# Mutating a minibinder against the transcriptional repressor NrdR

The surface that this 92-residue minibinder covered on NrdR, a transcriptional repressor from Actinomycetota, was made of helices and adjoining loops, with hydrophobic side chains lying among charged ones. All structures here were computed, so read every effect on binding as a prediction rather than a measurement.

Target sequence: MVKRNGVTEPFSRDKVVLGVRRACQGRDVSDDALKRLAQEVEETVRSHGSSQVHANAIGLAILEPLRALDEVAYLRFASVYKSFESAEDFESEIRLMHRRAREEDSAAGS

Starting binder sequence: SSPVVRKAARVIGAARFLLRTSKGFIPLQDIKITKLLIKALKKLRKALRRELKAQGRKSRKIKRLLRAINKLLKRLKKRLKEGEEQQARAAQ

Backbone model:
Amino acid sequence: MVKRNGVTEPFSRDKVVLGVRRACQGRDVSDDALKRLAQEVEETVRSHGSSQVHANAIGLAILEPLRALDEVAYLRFASVYKSFESAEDFESEIRLMHRRAREEDSAAGS
Amino acid sequence: SSPVVRKAARVIGAARFLLRTSKGFIPLQDIKITKLLIKALKKLRKALRRELKAQGRKSRKIKRLLRAINKLLKRLKKRLKEGEEQQARAAQ
Repeated sequence: MVKRNGVTEPFSRDKVVLGVRRACQGRDVSDDALKRLAQEVEETVRSHGSSQVHANAIGLAILEPLRALDEVAYLRFASVYKSFESAEDFESEIRLMHRRAREEDSAAGS
Repeated sequence: SSPVVRKAARVIGAARFLLRTSKGFIPLQDIKITKLLIKALKKLRKALRRELKAQGRKSRKIKRLLRAINKLLKRLKKRLKEGEEQQARAAQ
């Protein structure tokens, strides 16, 4: 798929790690955890059967693993990816993130 | 409690969350959100002052929220300045 605005590029674990590492600044997240996240993202993206990926698809694939890894890093990343325009967007994302965590806990018994 | 009080509590919580994120480093993403939080907190401060006056200045909860907002505005403005200086250096 495309890097941005219609340009495709080969998938790069290193680019995923670099982008996520920036969101993790000041957080207690190991380099090993970042590498595992990049592997998860690559596996998700490869389910489309292509070595070329759209930058939006890479960003989308990062969101859920990053939320599970570190909530602060997730919010930093999401603020750019979802183009937050208000304090309410940010606050709503925090509430949604925490609701999703509670729902996952409740679903564990199914 | 009133809708303004509930909204103020949520935005204060979001601002505190942002301020806990890192020491000394302000990512570009945080600069935009910091500006949005400052704008929202200023609006909420004005609305809370009106509500406090209507209650005859008796509400301890509203007074506490106003003190929190004033403290957060000082911290957010400082963080914003630091972030803007950092981004200016990175653009060189």

The binder's first helix lay against target residues Val72, Leu75, Phe90, Glu91 and Ile94. Its second helix also met Phe90 and reached the target's Arg76 and the loop from Phe84 to Ser86. Each design was made from the running best, initially the starting binder, and compared with it. All mutations were in the binder.

1. Phe17Tyr with Leu18Phe was evaluated for its effect on binding, and the prediction was strongly favorable. In the first helix, Tyr17 kept the old ring's contacts with target Leu75 and Ile94, reached His98 and added a hydrogen bond to Glu71. Phe18 met target Phe90 as leucine had, perhaps fitting better ring against ring. Either mutation may have supplied the gain, and both were carried forward.

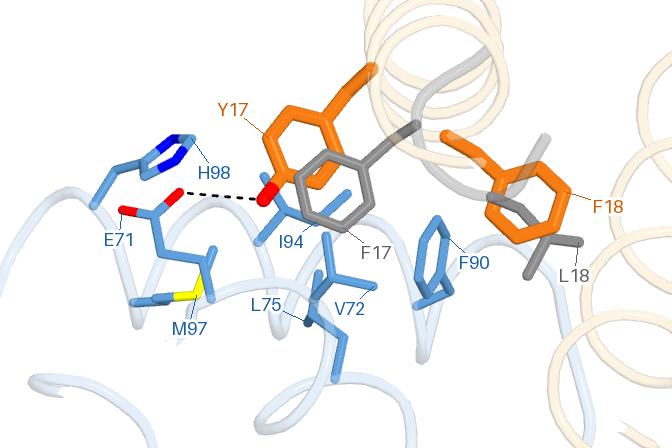
Phe17Tyr and Leu18Phe, with old side chains in gray, new ones in orange, and target residues including Glu71, Leu75, Phe90 and Ile94 in blue. These views use one predicted model apiece and draw its polar contacts as dashes; only those that persist from model to model count as bonds in the text.

2. Under Tyr17His and Phe25Asn, predicted affinity fell sharply. Tyr17 had bonded to target Glu71 and covered Leu75, Ile94 and His98, while Phe25, in the binder's loop, had rested on target Gln25. The mutant could not be placed reliably, so its contacts were unknown. Two smaller, more polar side chains plausibly offered too little packing surface.

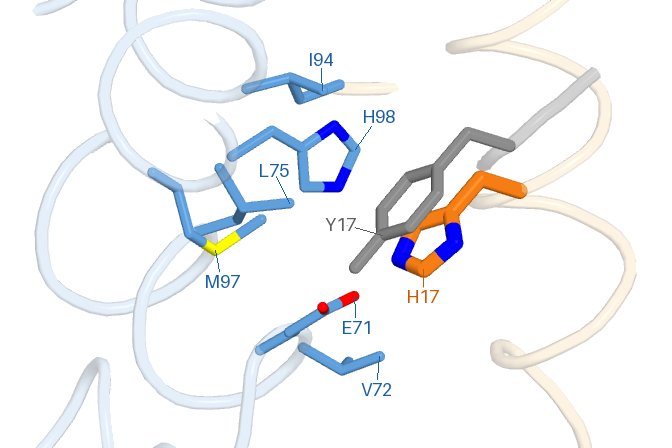
Tyr17His with target Glu71, Leu75, Ile94 and His98.

3. Applied to the running best, Val11Ile was binding-neutral in the model. Valine in the first helix had only grazed target Ala87 and Glu88, whereas the larger isoleucine lay against both and against Glu91. The extra contact brought no clear benefit, and valine stayed.

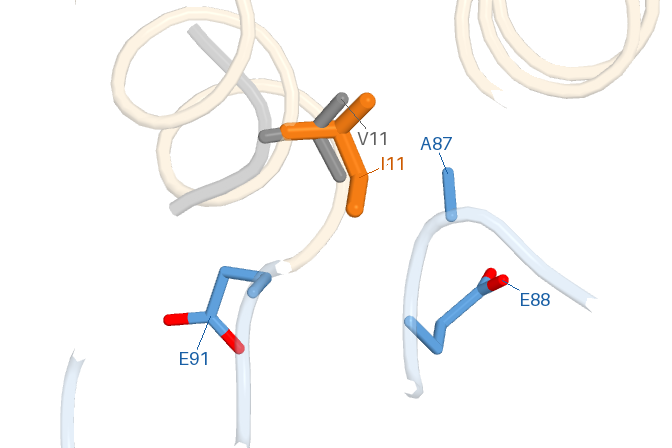
Val11Ile with target Ala87, Glu88 and Glu91.

4. Leu36Phe was assessed next, and the computed effect on binding was unfavorable. Leucine in the second helix had fitted against target Phe84, Glu85 and Ser86. Phenylalanine kept those partners and added Ala87, but binder Lys32 lost its hydrogen bond to the Phe84 backbone. The bulkier ring may have shifted the helix against the target's loop.

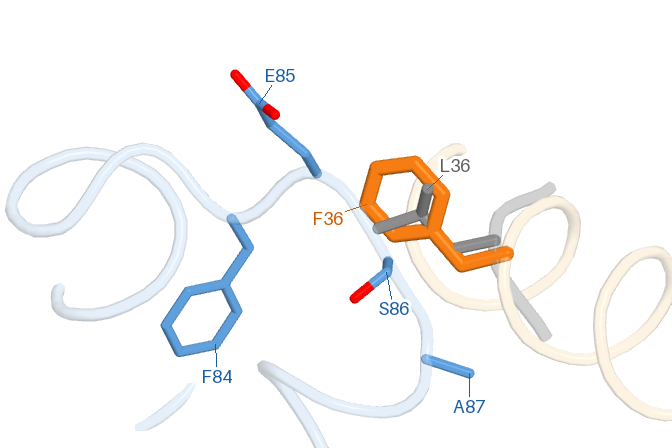
Leu36Phe beside target Phe84, Glu85, Ser86 and Ala87.

5. With Lys7Arg and Ala14Ile, modeled affinity went far down. Lys7 had touched target Glu88, and Ala14 had sat against Phe90 and Glu91. No dependable arrangement emerged for the new complex. An alanine already in contact often leaves little room for a branched replacement, so crowding was a reasonable suspicion, though Ala14Ile was not tested alone.

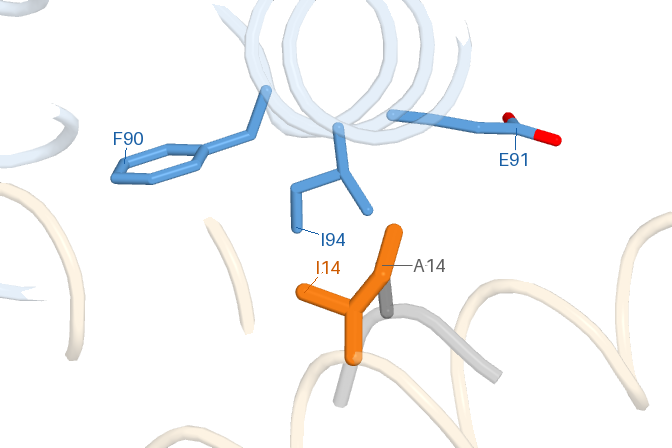
Ala14Ile with target Phe90, Glu91 and Ile94.

6. Together, Lys32Arg and Leu36Lys were predicted to disfavor binding strongly. Arg32 gave up the hydrogen bond to the target's Phe84 backbone and only brushed Ser79 and Val80. Lys36 kept target Glu85 and Ser86 but lost Phe84, and binder Leu37 came off target Phe90. A positive charge near Glu85 apparently could not make up for these losses.

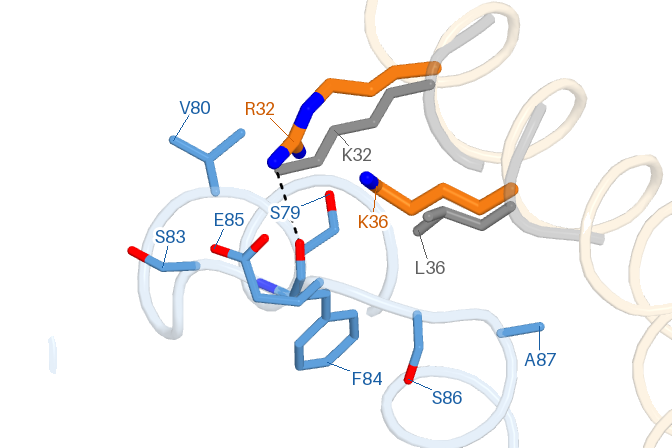
Leu36Lys and Lys32Arg with target Ser79, Val80, Phe84, Glu85 and Ser86.

7. For Ser22Thr, the predicted effect on binding was favorable. Serine in the binder's loop had no lasting contact with the target, whereas threonine settled against target Val72. Threonine keeps the hydroxyl and adds a methyl group, which likely suited that hydrophobic neighbor. This design became the running best.

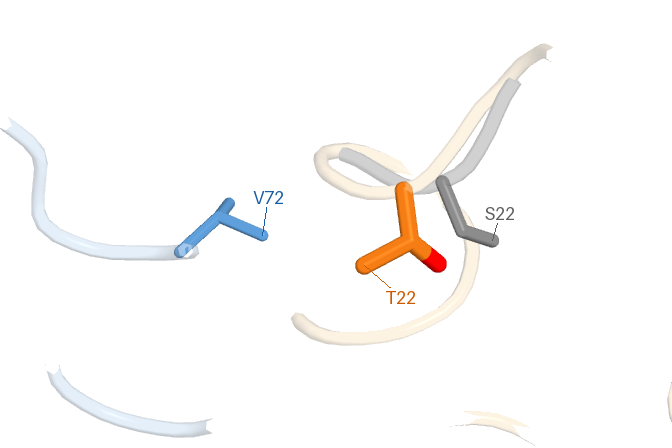
Ser22Thr beside target Val72.

8. Under Asp30Ala, computed affinity dropped steeply. Aspartate in the second helix had formed a salt bridge with target Arg76, and alanine held no contact in its place. Binder Phe25 picked up target Arg76 and Ser79, but Thr22 left target Val72, and the hydrogen bonds from binder Tyr17 to Glu71 and binder Thr21 to Arg27 disappeared. The salt bridge seemed to help position much of the interface.

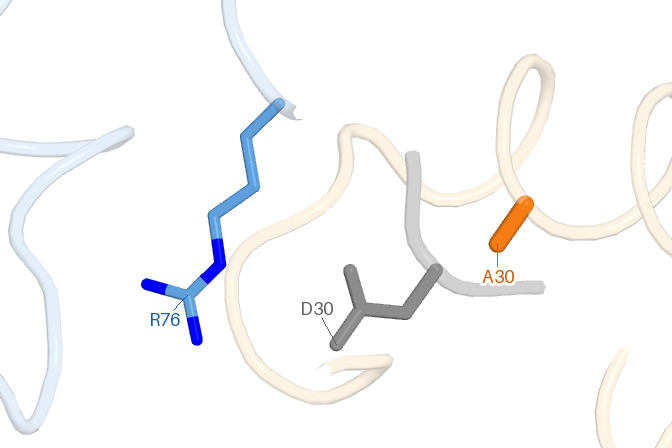
Asp30Ala beside target Arg76.

9. Applied to the running best, Tyr17Phe and Gln29Pro were predicted to be binding-neutral, and neither was kept. Phe17 lost the hydrogen bond to target Glu71 but retained Leu75, Ile94 and His98 and added Met97. Pro29 touched target Arg76 as glutamine had. This suggested that the ring at position 17 mattered more than its hydroxyl, unless proline masked a loss.

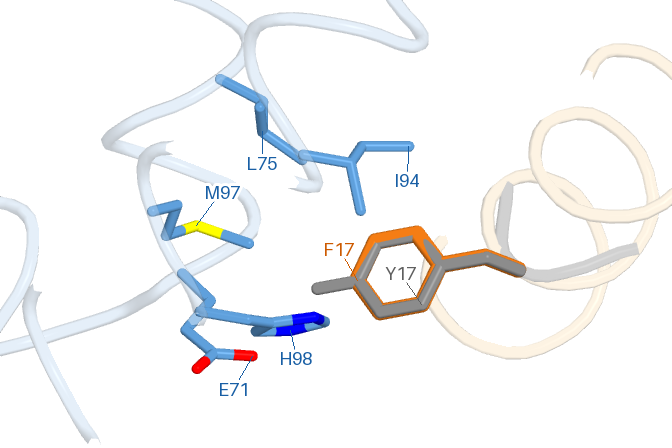
Tyr17Phe with target Glu71, Leu75, Ile94, Met97 and His98.

10. Lys7Arg with Ala40Gly was evaluated, and the binding prediction was favorable. Arg7 lost lysine's salt bridge to target Glu88 and only skimmed that residue, while position 40 remained at the edge of target Ala87. Binder Lys32 lost its bond to the target's Phe84 backbone, but Val11 closed onto target Ala87 and Glu88, and Leu37 onto Ala87. The mutated residues' own contacts did not explain the gain, though the helices may have settled differently. Both mutations joined the running best.

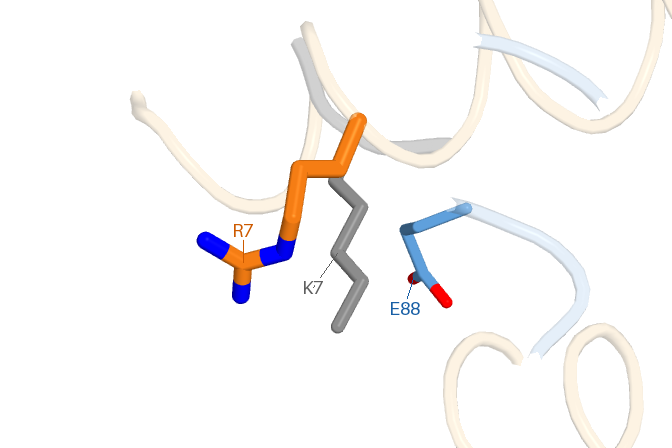
Lys7Arg beside target Glu88.

11. Under Arg10Met and Phe25Tyr, predicted affinity held steady. Methionine kept the contact with target Glu91 and lay against Arg95, where arginine had brought two positive charges close together. Tyr25 met target Gln25 just as phenylalanine had. Removing the apparent repulsion gave no net benefit in this pairing, so the running best stood.

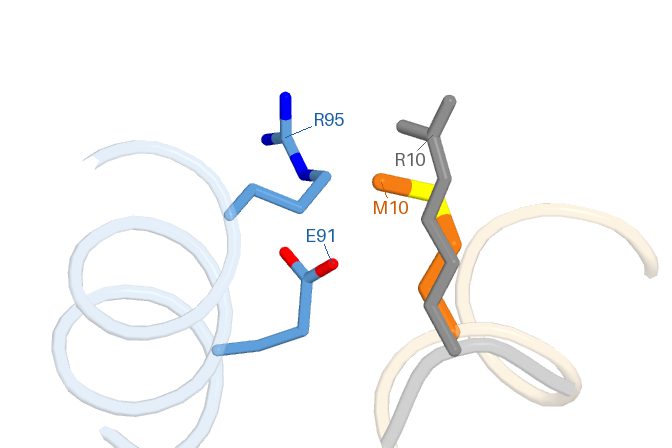
Arg10Met with target Glu91 and Arg95.

12. Arg10Asn combined with Ile33Trp disfavored binding in the model. Asn10 still touched target Glu91. In the second helix, Trp33 kept target Phe90 but exchanged Ser79 for Leu75. Binder Ala14 and Phe18 both lost Phe90, and Leu36 moved from target Phe84 to Phe90. The large indole may have wedged the first helix away, although its effect was not isolated.

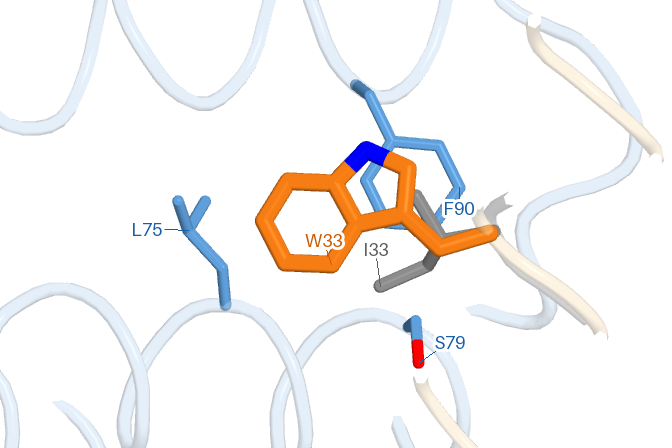
Ile33Trp with target Leu75, Ser79 and Phe90.

13. When Arg10Trp and Gln29Asn were evaluated, the call on predicted binding was unfavorable. Both positions kept their target partners, Glu91 and Arg76 respectively. Elsewhere, binder Phe25 gained target Gly26 and binder Leu37 lost target Ala87. These modest changes did not clearly account for the decline.

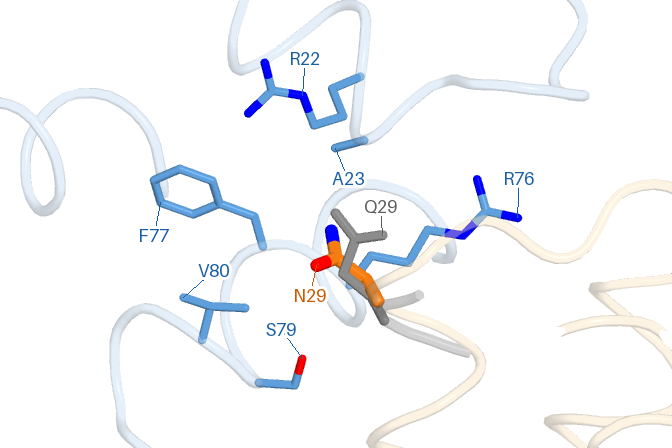
Gln29Asn with target residues including Arg22, Arg76 and Val80.

14. With Ala14Leu and Leu36Val, expected affinity went down a long way. Ala14 had nestled against target Phe90 and Glu91, and Leu36 against the loop from Phe84 to Ser86. The new complex was too uncertain for its contacts to be read. A larger residue at position 14 had again accompanied a large loss, consistent with crowding, but the shorter valine could also have contributed.

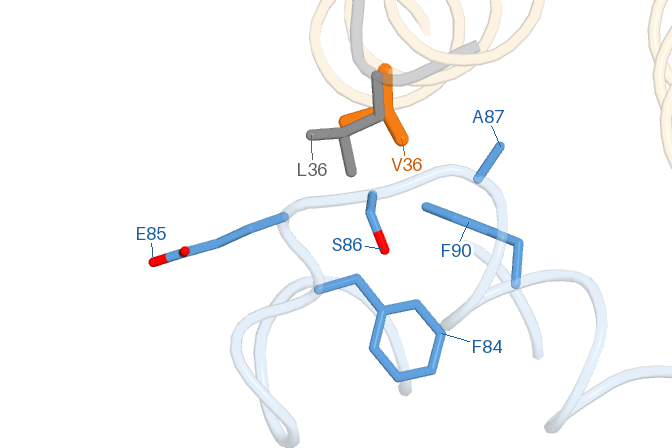
Leu36Val with target Phe84, Glu85, Ser86, Ala87 and Phe90.

15. Applied to the running best, Gln29Pro and Leu37Ala heavily disfavored modeled binding. Gln29 had touched target Arg76, and Leu37 had covered target Ala87 and Phe90. The mutant had no trustworthy placement. Because Pro29 had been tolerated in design 9, removing leucine's hydrophobic bulk was the likelier cause.

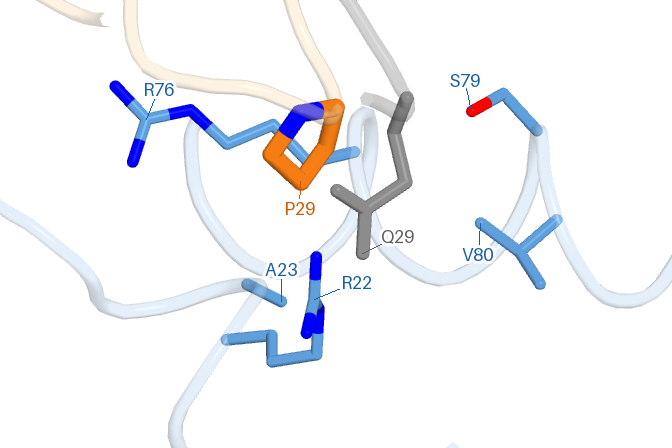
Gln29Pro with target residues including Arg76, Ser79 and Val80.

16. Phe18Leu with Thr21Ile was assessed, and the predicted effect on binding was unfavorable. Leu18 still met target Phe90, though without an aromatic ring. Ile21 leaned on target Val72 and lacked the backbone hydrogen bond that Thr21 had made with target Arg27. Losing the ring, the bond or both could have been responsible.

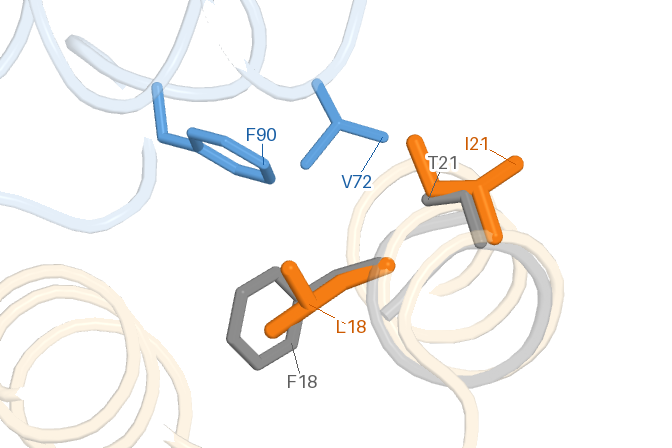
Thr21Ile and Phe18Leu with target Val72 and Phe90.

The best overall was design 10, which carried Lys7Arg, Phe17Tyr, Leu18Phe, Ser22Thr and Ala40Gly. It was predicted to bind far better than the starting binder, and its interface was modeled with confidence.

Final binder sequence: SSPVVRRAARVIGAARYFLRTTKGFIPLQDIKITKLLIKGLKKLRKALRRELKAQGRKSRKIKRLLRAINKLLKRLKKRLKEGEEQQARAAQ

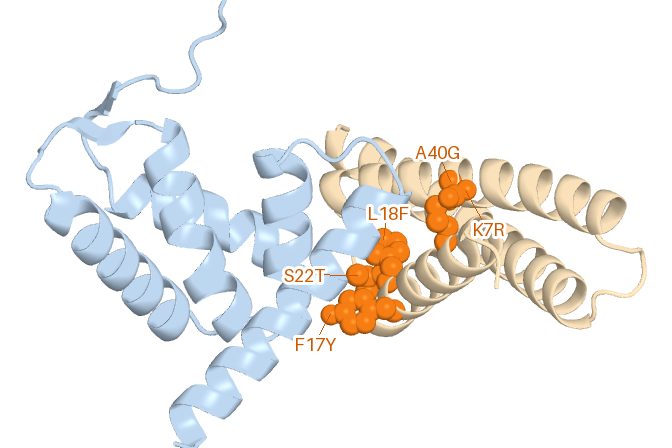
The whole final complex, with the target in pale blue, the binder in pale orange and side chains that differ from the start as orange spheres.

The predictions favored a binder that surrounded target Phe90 with well-sized hydrophobic side chains: a small Ala14, an aromatic Phe18, and aliphatic Ile33 and Leu37. They also favored tyrosine or phenylalanine at binder position 17, over target Leu75, Ile94 and His98. These preferences were inferred from paired mutations. Single mutations gave firmer support to binder Asp30 opposite target Arg76, Thr22 against target Val72, and Leu36 along the target's loop from Phe84 to Ser86. Binder Arg7 and Gly40 were favored as a pair, and Thr21, with its backbone hydrogen bond to target Arg27, appeared worth keeping.

The predictions argued against removing the binder's Asp30 salt bridge or putting phenylalanine at position 36. With less certainty about individual causes, they also argued against enlarging positions 14 or 33, trimming Leu37, making Leu36 shorter or charged, and replacing the rings at 17 and 25 together with smaller polar groups. On this surface, an added contact or a removed like charge did not by itself ensure better predicted binding.